The target is a VapC ribonuclease from Acidobacteriota, part of a family best known as the toxins of bacterial toxin-antitoxin systems.

Target sequence: MSVGRKPSVSSPVVLDTSAIVALLDEEPGADLVRSVIFNAAISAVTLAEAYSILSKRGQDGIAALSEIRFAIEHVIPFTEDQAETAGALRGPTKHAGLSLGDRACIALAIALGVELYTADRIWATLNLPCTIKLIR

Starting nanobody sequence: EVQLQESGGGLVQAGGSLRLSCAASGRTSSIFLMGWFRQAPGKEREFVAEIFLSSGRTYYADSVKGRFTISRDNAKNTVYLQMNSLKPEDTAVYYCAALNRDGTRIVYWGQGTQVTVSS

In silico complex, binder last:
């Protein structure tokens, strides 16, 4: 067993697609994401969205995302329990237009009991059952 | 196991320069990312700069862009942080970090080196 002997932060954080894009595009907030990326988790659905966005941009974008993916501590599968949570979130978030991918990301943060980092300010207005941290 | 040793910290006047070094030893062949973070008293540790060792791709915090440069010497398993035009706000303990890539992700941290920028 190989353990990272250096202290981890006390709780991981979840990043959404907009936080990943902020890294790739060096948008405001990218520094905060890089400060926590070694202790970050993302949903496999978030990773799929990020690759989908960058497949339209060509090989350099995909290579940059691959490097970021290896810096991220965990990519978490989308599970049946998370699917139930994501489904239940549709009603409370319908007026804000959150996609299934957005709700999968939120479901992960709820399941882990951790903060969700996003650039999307409307998420902070939704009374979600997880703490929203705006990266900008 | 990887060990990181920072050096090059010290006291410098505002406008001055310092060069930090981070030497990696031990099982270094799988290190794919090295970087610098800093922590001032009463503040959270924050990102400063990083370099991906295979691609050479670098990233910098906005607060240091144009003033700091990260570089590497693969023969010595060492990364450097050249810090120019230093400001009192750069005062912090600077930590080197390394991330390996061998299936189990381990983040290694150095012990830190103090940088103090006086007015």

The site centres on two helical stretches of the target, one carrying Asp31, Arg34 and Ser35, the other Ala63, Ala64, Glu67, Phe70 and Ala71. Nearby loops add Glu26, Phe38, Glu73 and the start of the chain. Residues are numbered sequentially along each chain, without an antibody numbering scheme. All structures and binding effects described here are predicted by computer, and none has been measured.

## Candidate 1: L33F + Y59R + R105L

In the starting nanobody, Leu33 of CDR1 touches target Phe38, and Tyr59 of CDR2 lies against target Glu26 and Arg34. Arg105 of CDR3 hydrogen-bonds to the target backbone at Phe70 and contacts Glu73. The candidate badly underperforms the start in silico, with no reliable binding pose. Leucine cannot make a side-chain hydrogen bond, and Arg59 may repel target Arg34.

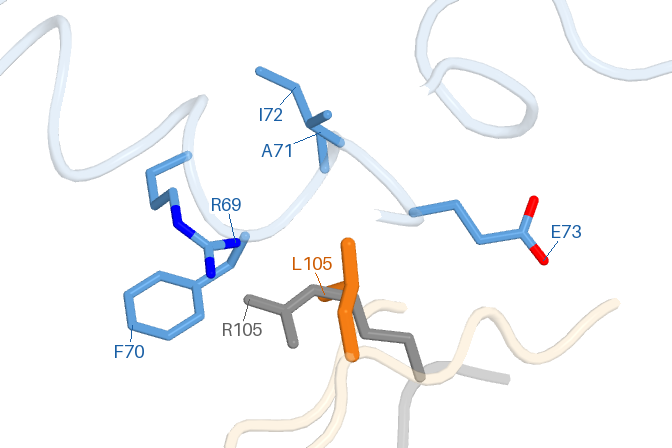
R105L near target Phe70, Ala71 and Glu73, with the old side chain gray, the new one orange and target residues blue. Throughout, dashed lines are the polar contacts of just the one model drawn; the text goes by what most predictions agree on, which may be fewer bonds.

## Candidate 2: F32M + F52H + V107W

The binder's Phe32 (CDR1), Phe52 (CDR2) and Val107 (CDR3) rest on target Phe70, Glu67 and Phe38, respectively. In silico, this combination underperforms by a wide margin. Met32 and Trp107 gain contacts, but the pose shifts, His52 only grazes target Glu67, and binder Ser55 loses its hydrogen bond to that glutamate. The bulky tryptophan may displace the binder.

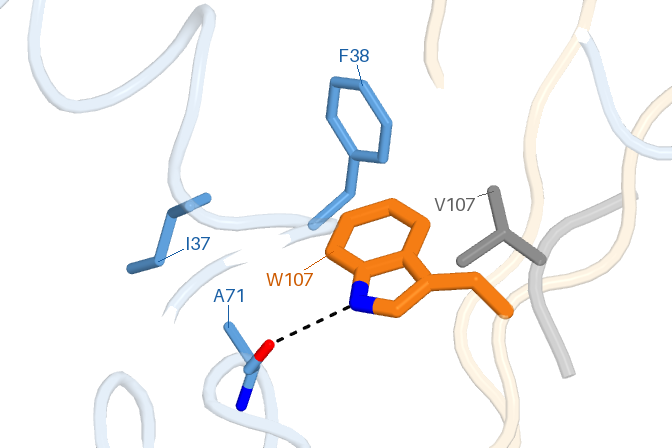
V107W beside target Phe38 and Ala71.

## Candidate 3: E50L + F52R + Y59W

All of these mutations fall in CDR2, where Glu50 forms a salt bridge with target Arg34, Phe52 meets target Glu67, and Tyr59 covers target Glu26 and Arg34. The result heavily underperforms in silico and cannot be placed with confidence. One plausible cost is that leucine leaves the target's arginine without its charged partner.

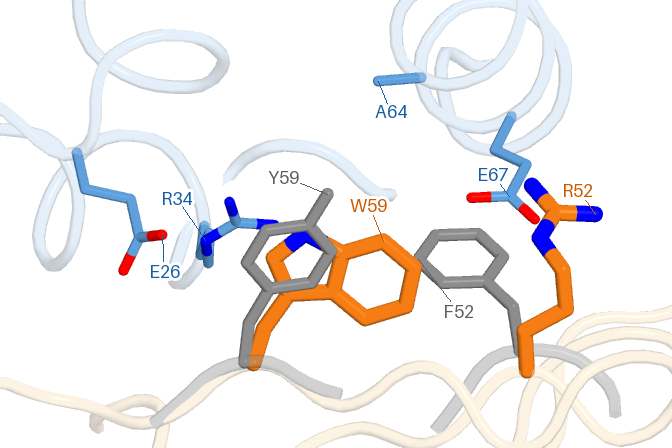
F52R and Y59W, overlaid on the earlier pose, near target Glu26, Arg34 and Glu67.

## Candidate 4: L99T + T104H + I106H

Within CDR3, Leu99 touches target Ala71, Ile106 touches target Gly4, and Thr104 has no lasting contact. This candidate also underperforms severely in silico. No dependable pose emerges, perhaps because polar side chains replace hydrophobic ones at the interface.

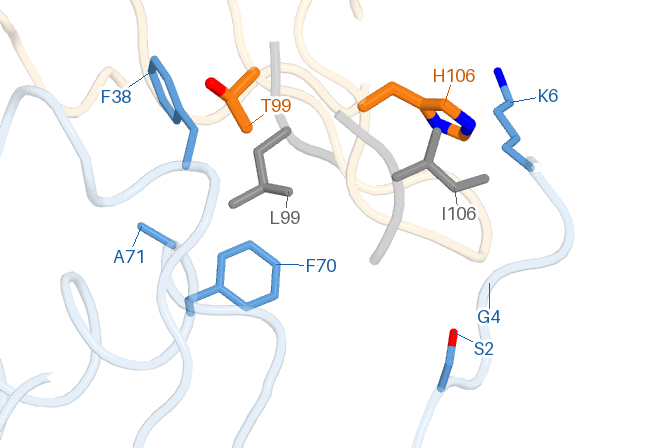
I106H and L99T near target Gly4, Phe38 and Ala71.

## Candidate 5: Y59R + V107T

Binder Tyr59 sits against target Glu26 and Arg34, and Val107 against target Phe38. The pair greatly underperforms in silico, leaving the pose unresolved. Arginine may again clash in charge with target Arg34, while threonine brings a hydroxyl to a nonpolar contact.

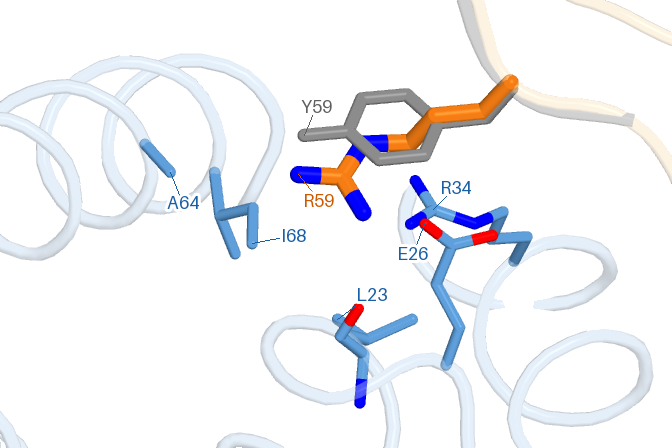
Y59R, overlaid on the earlier pose, near target Glu26 and Arg34.

## Candidate 6: F52Y + Y59L + L99F

The binder's Phe52 contacts target Glu67, its Tyr59 target Glu26 and Arg34, and its Leu99 target Ala71. The candidate underperforms in silico and adopts a different pose. Tyr52 now meets target Ile122, Leu59 meets target Arg121 and Ile122, and Phe99 just brushes target Arg136. The move suggests that this combination fits the original site poorly.

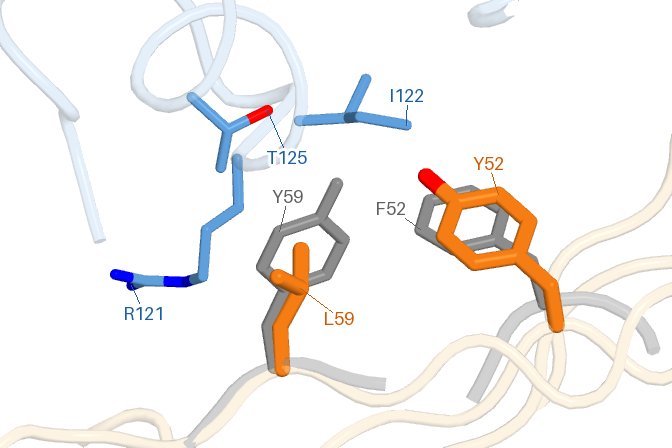
Y59L and F52Y near target Arg121 and Ile122, with the old binder overlaid on the new pose.

## Candidate 7: L33I + S55E

Binder Leu33 leans on target Phe38, while Ser55 in CDR2 hydrogen-bonds to target Glu67. Together the mutations underperform sharply in silico. The pose shifts, Ile33 loses steady contact, and the salt bridge from binder Lys65 to target Glu26 breaks. Glu55 sits close to target Glu67, so repulsion probably replaces the hydrogen bond.

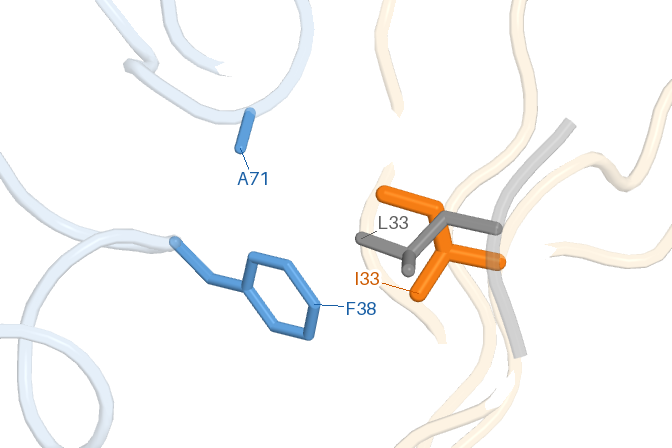
L33I near target Phe38 and Ala71.

## Candidate 8: F32M + E50V + R57Y

Binder Phe32 touches target Phe70, and Glu50 pairs with target Arg34. Arg57 in CDR2 lies along target Ala64 and forms a salt bridge with Glu67. In silico, the candidate underperforms drastically and yields no trustworthy pose. Removing both of these salt bridges is a likely cause.

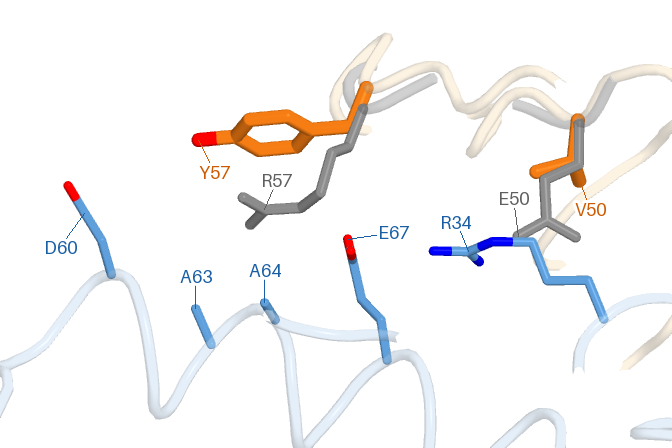
R57Y and E50V, overlaid on the earlier pose, near target Arg34, Ala64 and Glu67.

## Candidate 9: Y59K + L99F + R105K

Binder Tyr59 contacts target Glu26 and Arg34, Leu99 contacts target Ala71, and Arg105 engages the target's Phe70 backbone and Glu73. This set underperforms by a long way in silico, and its placement is uncertain. Lys105 keeps the charge but lacks arginine's broad hydrogen-bonding group, and Lys59 may be unwelcome beside target Arg34.

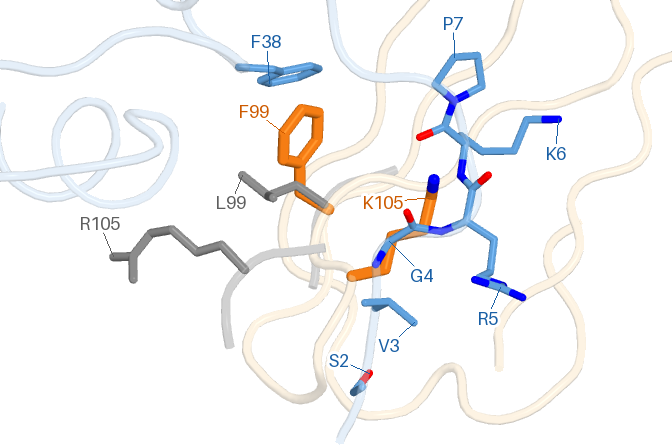
R105K and L99F, overlaid on the earlier pose, with target Gly4, Lys6, Pro7 and Phe38.

## Candidate 10: L33Y + F52W

Binder Leu33 rests on target Phe38, and Phe52 on target Glu67. The candidate outperforms the start in silico and becomes the best design so far, so both mutations carry forward. In a shifted pose, Tyr33 keeps the Phe38 contact, Trp52 spans target Glu67 and Ala71, and framework Arg45 reaches target Pro7. The larger rings probably cover the surface more fully, though their separate effects are unknown.

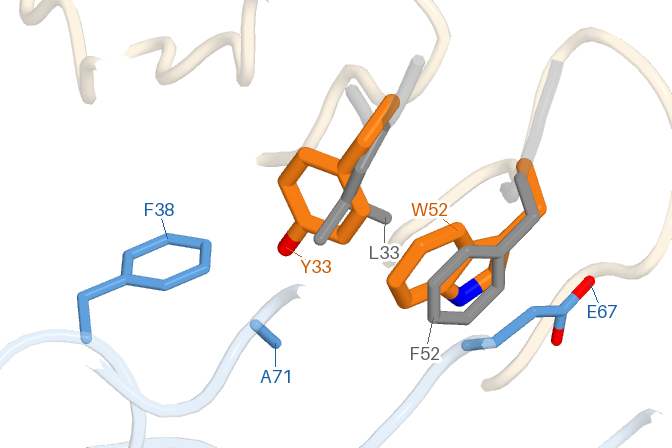
F52W and L33Y against target Phe38, Glu67 and Ala71.

## Candidate 11: Y33F + Y59W

Binder Tyr33 touches target Phe38, and Tyr59 touches target Glu26 and Arg34. Against the best design so far, this pair strongly underperforms in silico. Phe33 holds its contact, but Trp59 leaves target Glu26 for Leu23 and Ala30 while staying on Arg34. The pose shifts, costing framework Phe37 its contact with target Phe38 and framework Phe47 its backbone hydrogen bond to target Ser35. Tryptophan may be too large here.

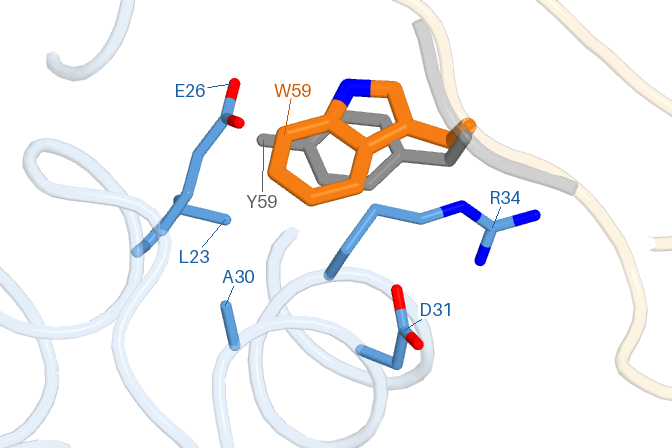
Y59W near target Leu23, Ala30 and Arg34, with the old binder overlaid on the new pose.

## Candidate 12: F32Y + V107F

Binder Phe32 meets target Phe70, and Val107 meets target Phe38. In silico the candidate roughly matches the best design so far, which stays unchanged. Both new rings keep those partners. Framework Phe37 gains target Ser35, but framework Trp109 loses target Phe38 and Arg45 loses target Pro7, so the added bulk seems merely to trade contacts.

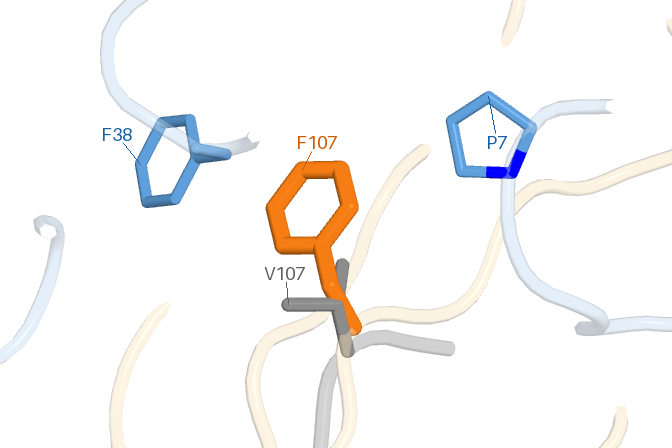
V107F near target Pro7 and Phe38.

## Candidate 13: S54E + N100W + R101D

Neither Ser54 in CDR2 nor Asn100 in CDR3 contacts the target steadily, while Arg101 in CDR3 lies on target Phe70. This trio outperforms the best design so far in silico and is carried forward. Glu54 and Trp100 make no steady contact either, and Asp101 only skims Phe70. The contacts do not explain the gain.

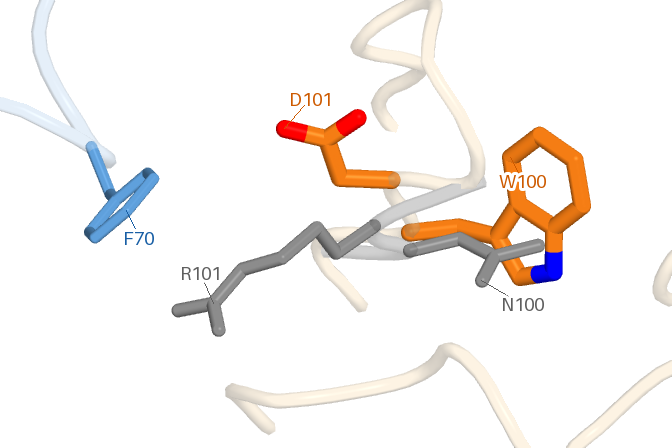
R101D and N100W near target Phe70.

## Candidate 14: F32K + T58I + I106T

Binder Phe32 lies against target Phe70. Thr58 in CDR2 has no steady partner, and by now neither does Ile106. The candidate outperforms in silico, and its mutations join the best design so far. Lys32 still touches Phe70, presumably through its long carbon chain, while Ile58 and Thr106 remain out of steady contact. Binder Arg57 gains contact with target Ala64, and Arg105 with target Phe70, so the benefit may be indirect.

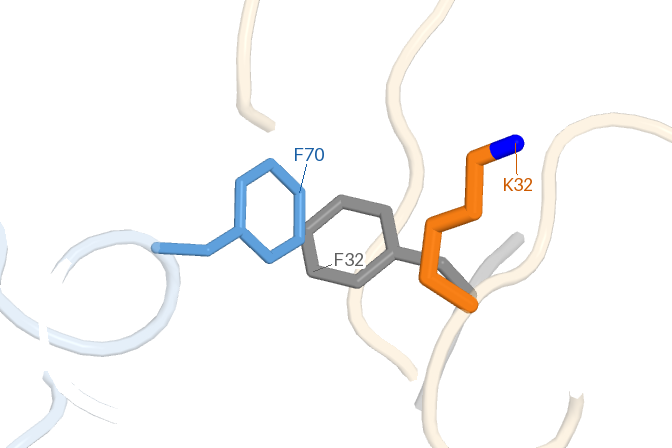
F32K beside target Phe70.

## Candidate 15: Y59L + L99N + R105M

Binder Tyr59 covers target Glu26 and Arg34, and Leu99 now sits among target Phe38, Phe70 and Ala71. Arg105 hydrogen-bonds to the backbone of those last three residues and contacts target Glu73. In silico, the candidate markedly underperforms. Leu59 hardly reaches its partners, and Asn99 keeps only Phe70, adding a hydrogen bond to its backbone. Met105 touches target Arg69 and Phe70 without hydrogen bonding, and binder Arg57 moves toward target Glu26 and Arg34. Both sides of the interface appear to suffer.

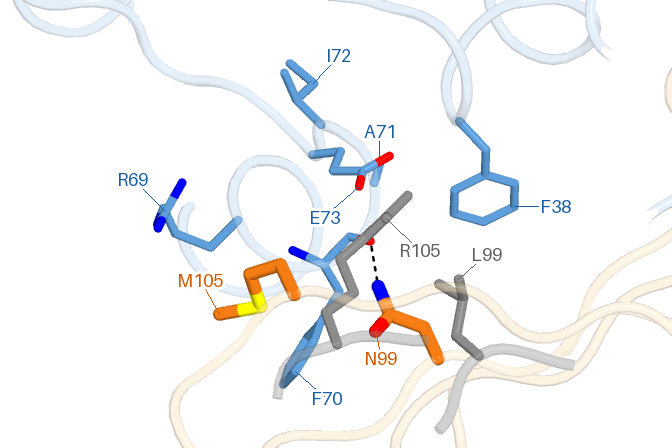
R105M and L99N near target Phe38, Arg69, Phe70 and Ala71.

## Candidate 16: W52F + R57P + R105N

Binder Trp52 spans target Glu67, Phe70 and Ala71. Arg57 lies over target Ala63 and Ala64 and pairs with Glu67, while Arg105 bonds to the target backbone. These mutations underperform very substantially in silico, giving no credible pose. Proline cannot form the salt bridge and may distort CDR2, and asparagine is probably too short to stand in for Arg105.

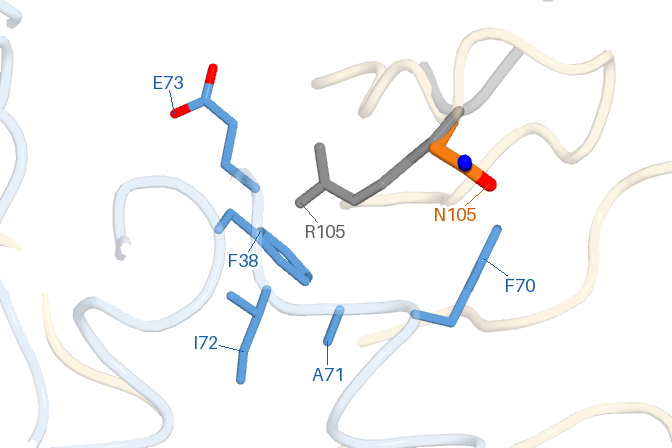
R105N, overlaid on the earlier pose, near target Phe38, Phe70, Ala71 and Glu73.

## Candidate 17: L99V + V107I

Binder Leu99 touches target Phe38, Phe70 and Ala71, and Val107 touches target Phe38. The pair underperforms the best design so far in silico. Ile107 keeps its contact, but the shorter Val99 no longer reaches Ala71. Binder Arg105 loses its bonds to the Phe38 and Ala71 backbone and approaches the like charge of target Arg69, while Trp109 leaves Phe38. Even conservative mutations seem to disturb this cluster.

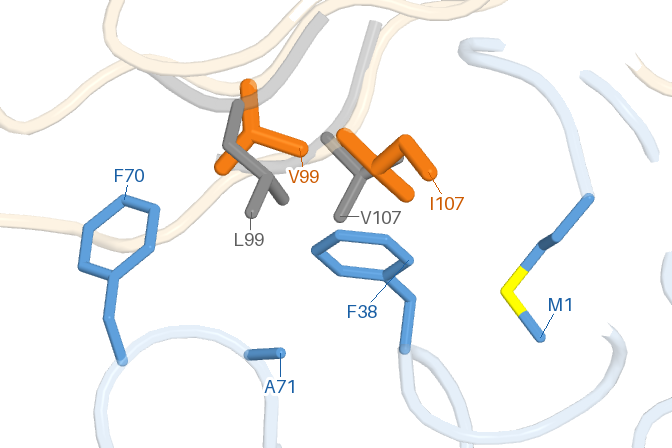
L99V and V107I near target Phe38, Phe70 and Ala71.

## Candidate 18: Y33I + Y59N

Binder Tyr33 rests on target Phe38, and Tyr59 on target Glu26 and Arg34. The candidate underperforms steeply in silico. Ile33 retains Phe38, but Asn59 reaches only Arg34, and binder Arg57 comes close to that positive charge. Tyrosine's ring may help keep the two arginines apart.

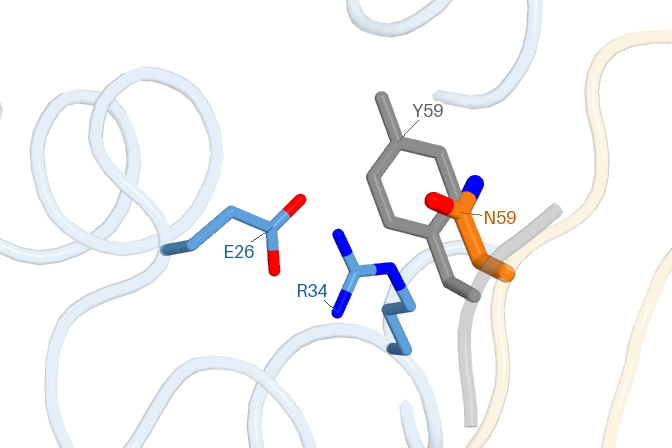
Y59N near target Glu26 and Arg34.

## The final design

Candidate 14 is the best overall, carrying F32K + L33Y + F52W + S54E + T58I + N100W + R101D + I106T. It far outperforms the start in silico, and its interface is predicted with confidence.

Final sequence: EVQLQESGGGLVQAGGSLRLSCAASGRTSSIKYMGWFRQAPGKEREFVAEIWLESGRIYYADSVKGRFTISRDNAKNTVYLQMNSLKPEDTAVYYCAALWDDGTRTVYWGQGTQVTVSS

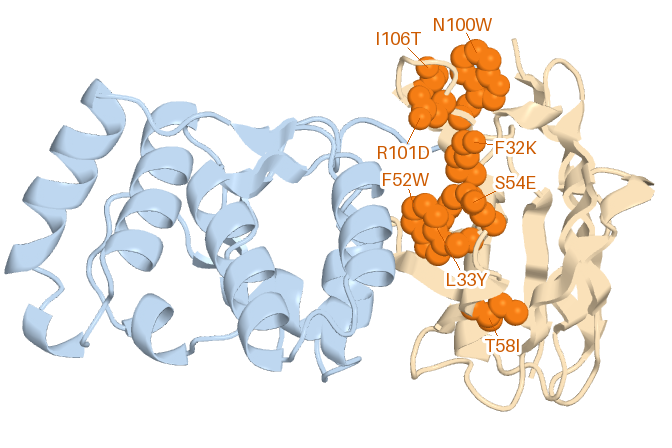
The final complex, with the target pale blue, the binder pale orange and the mutated side chains as orange spheres.

## What this target wants from a binder

The predictions favor hydrophobic and aromatic cover over target Phe38, Phe70 and Ala71. Binder Tyr33, Trp52 and Leu99 supply it, with Val107 and framework Phe37 and Trp109 also meeting Phe38. Binder position 32 is more permissive, accepting tyrosine or lysine.

They also favor matched polar partners: binder Glu50 for target Arg34, Arg57 and Ser55 for target Glu67, and Arg105 for the target backbone at Phe38, Phe70 and Ala71. Binder Tyr59 lies across target Glu26 and Arg34, with framework Phe47 on the neighbouring Asp31 and Ser35.

Every candidate that replaces binder Glu50, Arg57, Tyr59, Leu99 or Arg105 underperforms in silico, although always alongside other mutations, so no single one can be blamed. The predictions therefore favor keeping these residues, and avoiding an acid next to target Glu67, extra positive charge next to target Arg34, and polar substitutes in the hydrophobic cluster.